# Nanobody substitutions against phosphohistidine phosphatase

The target is phosphohistidine phosphatase.

Target sequence: MQVFIMRHGDAALDAASDSVRPLTPCGCDESRLMANWLKGQKVDIERVLVSPFLRAEQTLDVVGDCMNLPAQVDVLPELTPCGDVGLVSAYLQALANEEIGSVLVISHLPLVGYLVSELCPGETPPMFTTSAIANVTLDESGKGTFNWQMSPCNLKMAKAI

Starting nanobody, numbered sequentially like the target: QVQLQESGGGLVQAGGSLRLSCKASGITVSDYNMTWYRQAPGKERELVALILSSGSAFTVDSVKGRFTISRDNVQNTVYLEMNNLKPEDTAVYYCNAWDSRLLEDYWGQGTQVTVSS

All structures and binding effects here are computed estimates, and confirming them would take experiments.

## CDR2 and the target helix

Carrying p.Leu52Tyr, the binder is predicted to attach much less firmly than the starting design. Leu52, in CDR2, packs against target Tyr91, Ala94 and Leu95 on one face of a helix. With tyrosine there, no reliable binding pose emerges. The long, rigid ring may not fit a space that suits leucine, and the starting design remains the parent sequence.

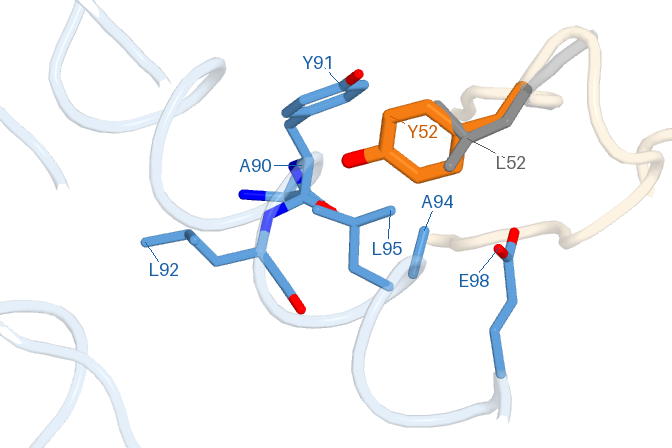
Position 52 with p.Leu52Tyr near target Tyr91, Ala94 and Leu95, with the old side chain gray, the new one orange and target residues blue. Dashes in these pictures mark polar contacts in a single prediction; the text goes by what most predictions agree on, which may be fewer bonds.

The predicted annotation for p.Phe58Ile is affinity-enhancing. Phe58, also in CDR2, rests on target Ala90 and Gln93, and isoleucine keeps both while adding Ala94. A compact, branched side chain probably sits better against these small alanines than a flat ring does. The gain comes even though binder Leu52 loses target Leu95 and binder Ser100 loses its hydrogen bond to target Asp74. This candidate becomes the parent sequence.

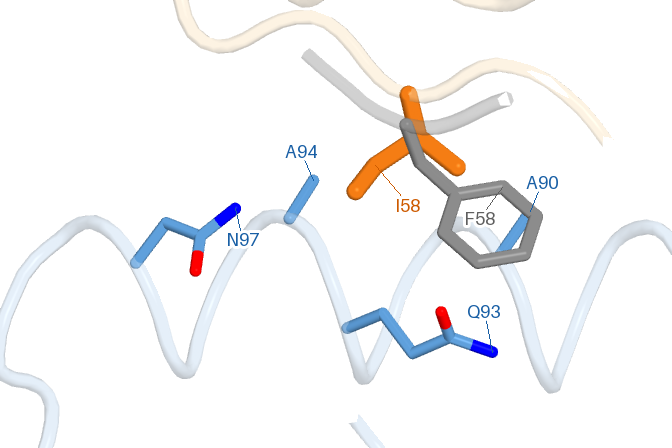
The p.Phe58Ile substitution beside target Ala90, Gln93 and Ala94.

## The CDR3 edge and Ser56

Together, p.Ser100Thr and p.Leu102Thr in CDR3 increase the binder's predicted affinity. In the parent sequence, Ser100 only grazes the target. Thr100 hydrogen-bonds to target Asp74, packs against Asp74 and Leu76, and forms a backbone-to-backbone hydrogen bond with Val75, all on a target strand. Threonine keeps the hydroxyl, adds a methyl and favors an extended backbone, which plausibly suits strand pairing. Position 102 makes no lasting target contact before or after, but the two substitutions are not tested apart, so neither can claim the gain. Both are carried forward.

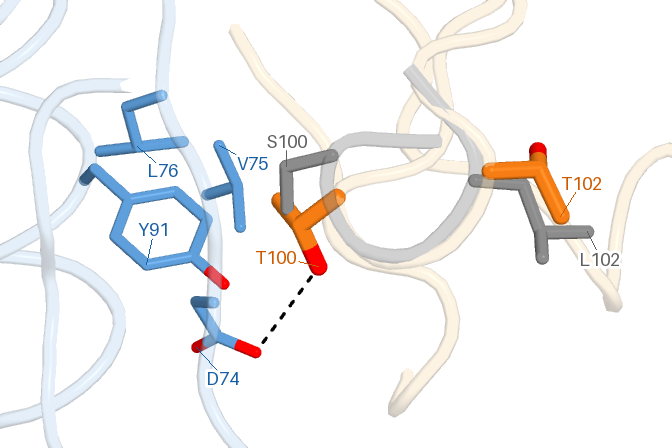
The p.Ser100Thr and p.Leu102Thr candidate with target Asp74, Val75, Leu76 and Tyr91.

The modelled outcome of p.Ser56Tyr with p.Leu103Asn is a large loss of target engagement. In the parent sequence, CDR2 Ser56 lies against target Ala94 and Glu98 and hydrogen-bonds to Glu98, while CDR3 Leu103 covers target Val75 and Pro77. The candidate cannot be placed with confidence and is dropped. Crowding at 56, lost hydrophobic contact at 103, or both could be responsible.

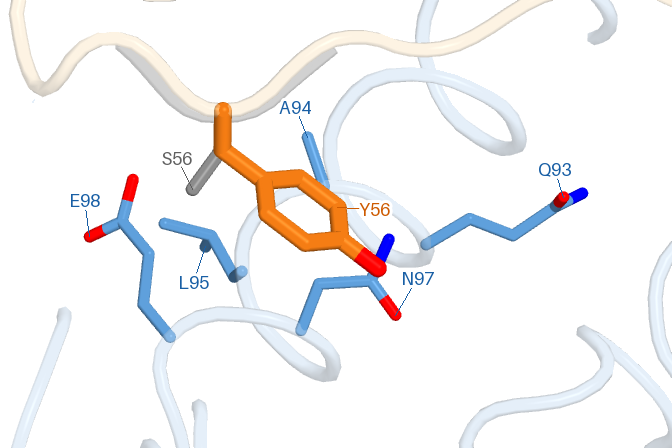
The p.Ser56Tyr site near target Ala94, Asn97 and Glu98.

For p.Leu103Tyr, the computed call on binding is unfavorable. Tyrosine keeps leucine's contact with target Pro77 but trades Val75 for target Pro52. Aromatic rings often pack well on proline, yet here that apparently does not make up for leaving the strand. Leu103 stays.

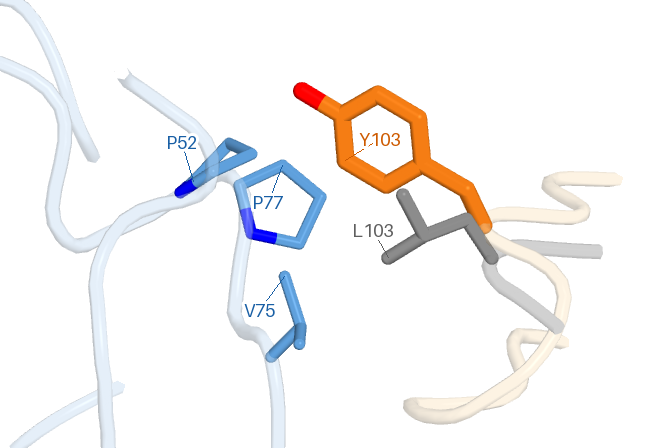
The p.Leu103Tyr substitution among target Pro52, Val75 and Pro77.

## Along the CDR2 face

With p.Leu52Arg, the binder is expected to hold the target far less firmly. Leu52 packs against target Tyr91 and Ala94 in the parent sequence, whereas Arg52 forms a salt bridge with target Glu57 in a different pose. A long, charged side chain probably suits the original nonpolar spot poorly. The salt bridge belongs to another arrangement, so it adds nothing to the existing interface, and the candidate is set aside.

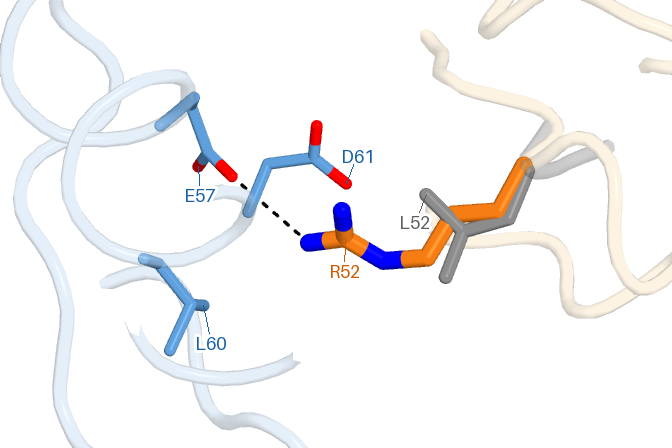
The p.Leu52Arg substitution with target Glu57, Leu60 and Asp61.

The pair p.Ser56Gly and p.Leu103Val is annotated as affinity-reducing in the prediction. Gly56 hydrogen-bonds to target Glu98 through its backbone but gives up serine's packing against Ala94 and Glu98. The shorter Val103 keeps target Pro77 and loses Val75. Elsewhere, binder Leu52 regains target Leu95, and the backbone of binder Ala57 hydrogen-bonds to target Asn97. These gains seem not to offset the trimmed side chains, though the cost cannot be divided between the two. Neither is kept.

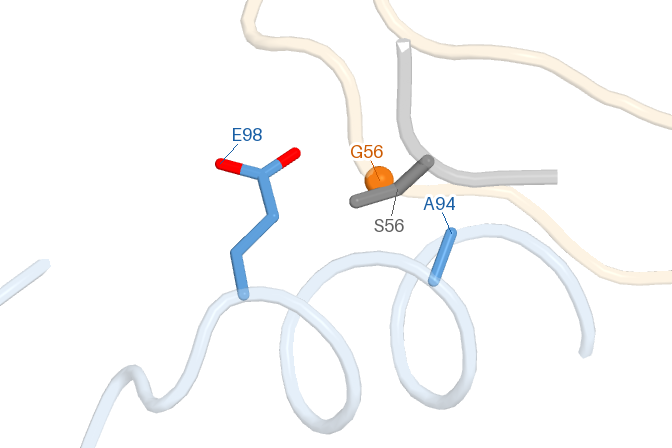
The p.Ser56Gly site beside target Ala94 and Glu98.

Within the binder, p.Ile58Leu decreases predicted affinity. Leucine still touches target Ala90 and Gln93 but misses Ala94, just as phenylalanine does. Since leucine and isoleucine are the same size, shape is the likely difference: branching nearer the backbone seems to bring Ala94 within reach. Ile58 stays.

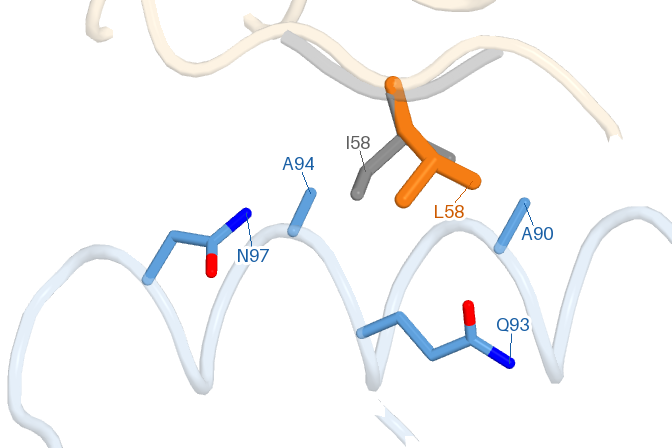
The p.Ile58Leu substitution facing target Ala90, Gln93 and Ala94.

## CDR3 beside the target strand

For target engagement, the computed outcome of p.Arg101Asp is an improvement. Arg101 only brushes target Gln72, Asp101 has no persistent target contact, and binder Thr100 loses its hydrogen bond to target Asp74. The contacts therefore do not explain the gain. This candidate becomes the parent sequence.

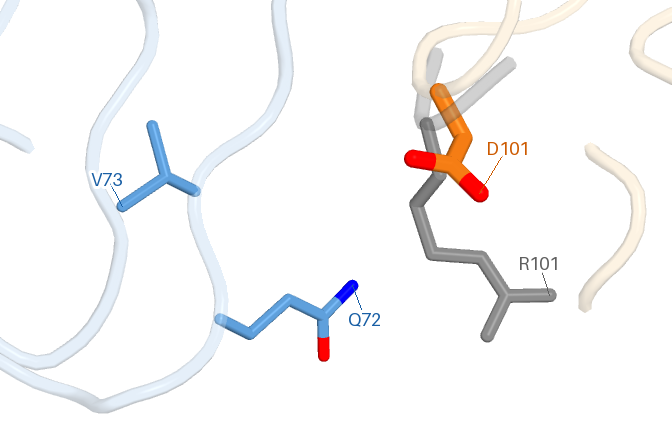
The p.Arg101Asp substitution near target Gln72 and Val73.

Evaluated by itself, p.Leu103Asn gets a strongly unfavorable predicted call. Leucine's packing on target Val75 and Pro77 gives way to a model with no dependable pose. Asparagine is roughly similar in shape but polar, which suggests that this patch needs a hydrocarbon side chain. This substitution could be enough to account for the earlier loss alongside p.Ser56Tyr, and it is discarded.

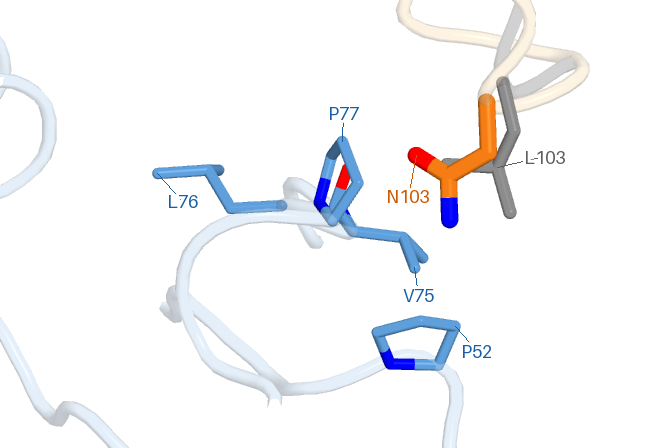
The p.Leu103Asn site with target Pro52, Val75, Leu76 and Pro77.

## Around target Tyr91

Carrying p.Leu52Gln, the binder is predicted to attach much more weakly. No convincing pose replaces the one in which Leu52 meets target Tyr91 and Ala94, so leucine stays. Glutamine is neither charged like arginine nor bulky like tyrosine, but all three bring a polar group and a longer reach. A compact nonpolar side chain appears to be what fits here.

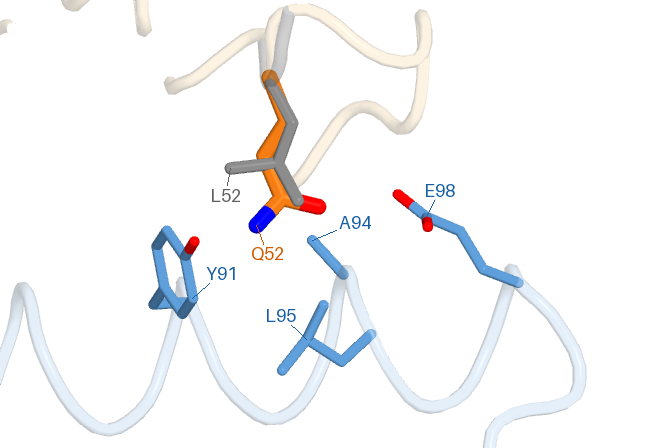
The p.Leu52Gln site near target Tyr91, Ala94, Leu95 and Glu98.

The computed annotation for p.Leu50Ile is strongly affinity-reducing. Leu50, in CDR2, lies against target Ala90 and Tyr91, and the isoleucine candidate has no trustworthy pose. Hydrophobicity hardly changes, so the branch point probably matters, with the opposite preference to position 58. A seemingly conservative swap can be costly, and Leu50 is retained.

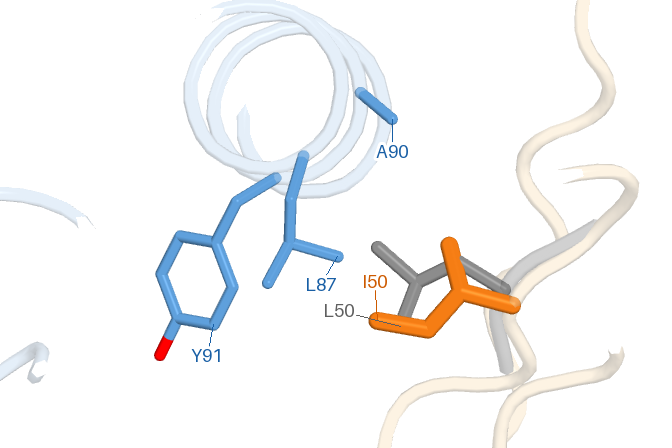
The p.Leu50Ile site with target Leu87, Ala90 and Tyr91.

In CDR1, p.Asn33Asp sharply decreases the binder's expected affinity. Asn33 makes only glancing contact with target Tyr91, yet the aspartate candidate cannot be confidently positioned. So light a contact does not explain the size of the loss, although a negative charge may be costly next to the nonpolar core of the interface. The parent sequence is unchanged.

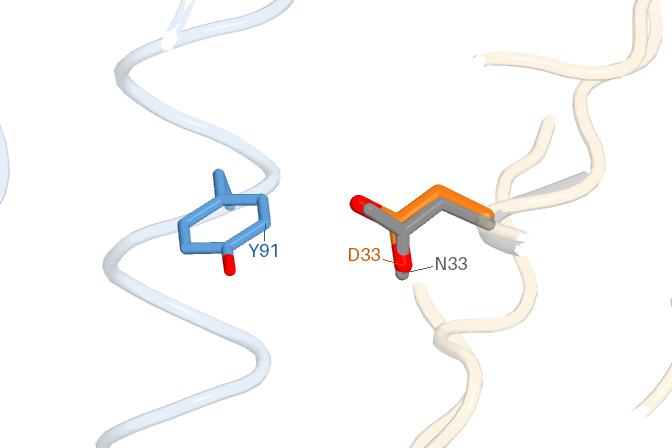
The p.Asn33Asp site next to target Tyr91.

## Ser56 and the CDR3 contacts

The predicted outcome of p.Ser56Tyr with p.Trp98Phe is a large loss. In the parent sequence, binder Trp98 in CDR3 packs against target Leu87 and Tyr91, and Ser56 hydrogen-bonds to target Glu98. The candidate yields no reliable pose and is not kept. Phenylalanine may cover too little of the helix, or tyrosine may crowd its end, and this pair cannot distinguish the two.

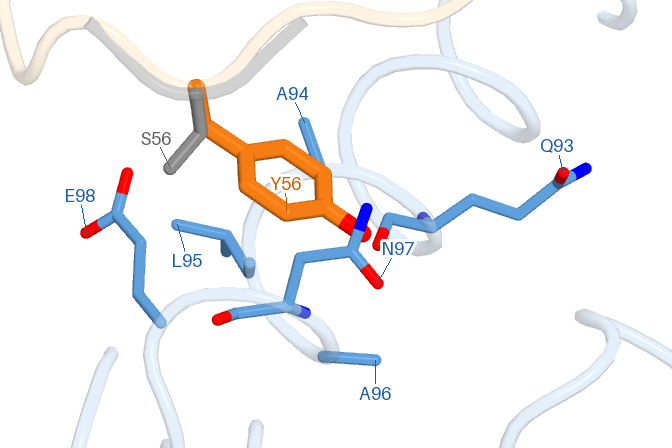
The p.Ser56Tyr site, in the candidate with p.Trp98Phe, near target Ala94 and Glu98.

For p.Ser56Tyr with p.Leu103Lys, the modelled call is strongly unfavorable. The substitutions replace the serine against target Ala94 and Glu98 and the leucine against target Val75 and Pro77, and no credible pose results. A charged lysine would plausibly suit that nonpolar patch poorly. Tyr56 is suspect too, but it never appears alone, so its own effect is unknown. Both are dropped.

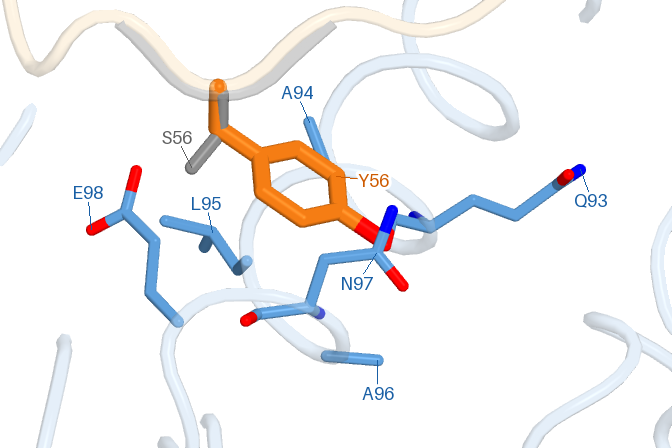
The p.Ser56Tyr site, in the candidate with p.Leu103Lys, near target Ala94 and Glu98.

With p.Thr100Tyr, the binder is expected to attach far less firmly. Thr100 nestles against target Asp74, Leu76 and Tyr91 while its backbone pairs with Val75. The tyrosine candidate has no well-supported pose, perhaps because the ring is too large to let the two backbones meet. Thr100 stays.

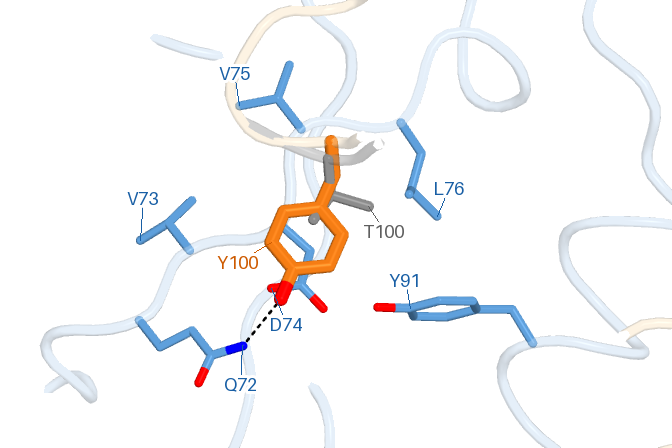
The p.Thr100Tyr substitution with target Asp74, Val75, Leu76 and Tyr91.

## The interface as a whole

The best design carries p.Phe58Ile, p.Ser100Thr, p.Arg101Asp and p.Leu102Thr. It is predicted to bind far better than the starting nanobody, and its interface is modelled with confidence.

Final sequence: QVQLQESGGGLVQAGGSLRLSCKASGITVSDYNMTWYRQAPGKERELVALILSSGSAITVDSVKGRFTISRDNVQNTVYLEMNNLKPEDTAVYYCNAWDTDTLEDYWGQGTQVTVSS

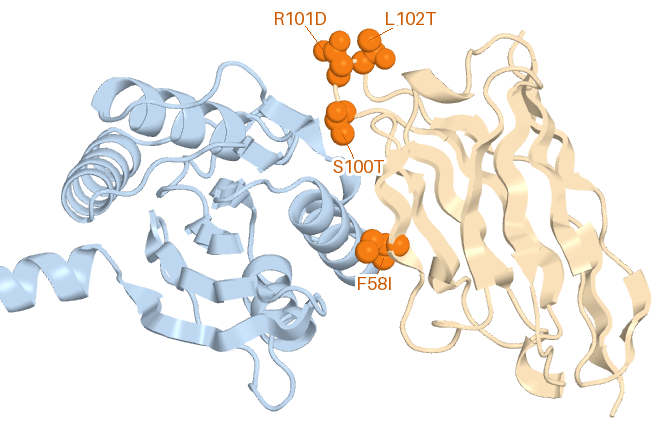
The whole final complex, with the target pale blue, the binder pale orange and side chains that differ from the start as orange spheres.

On the target helix, the predictions favor closely fitted nonpolar side chains: binder Leu50 on Ala90 and Tyr91, Leu52 on Tyr91 and Ala94, and Ile58 across Ala90, Gln93 and Ala94. Binder Trp98 covers target Leu87 and Tyr91, framework Leu47 also meets Leu87, and Ser54 and Ser56 hydrogen-bond to target Glu98. These four belong to the modelled interface, but none is varied alone.

At the target strand, the predictions favor a small residue such as binder Thr100, whose backbone pairs with Val75, and Leu103 spanning Val75 and Pro77. Aspartate is preferred to arginine at binder position 101, for reasons the contacts do not reveal.

The same predictions argue against longer, polar or charged replacements for Leu52, asparagine or tyrosine at 103, tyrosine at 100 and aspartate at 33. They also warn against treating leucine and isoleucine as interchangeable, since this target is modelled to prefer leucine at binder position 50 and isoleucine at 58.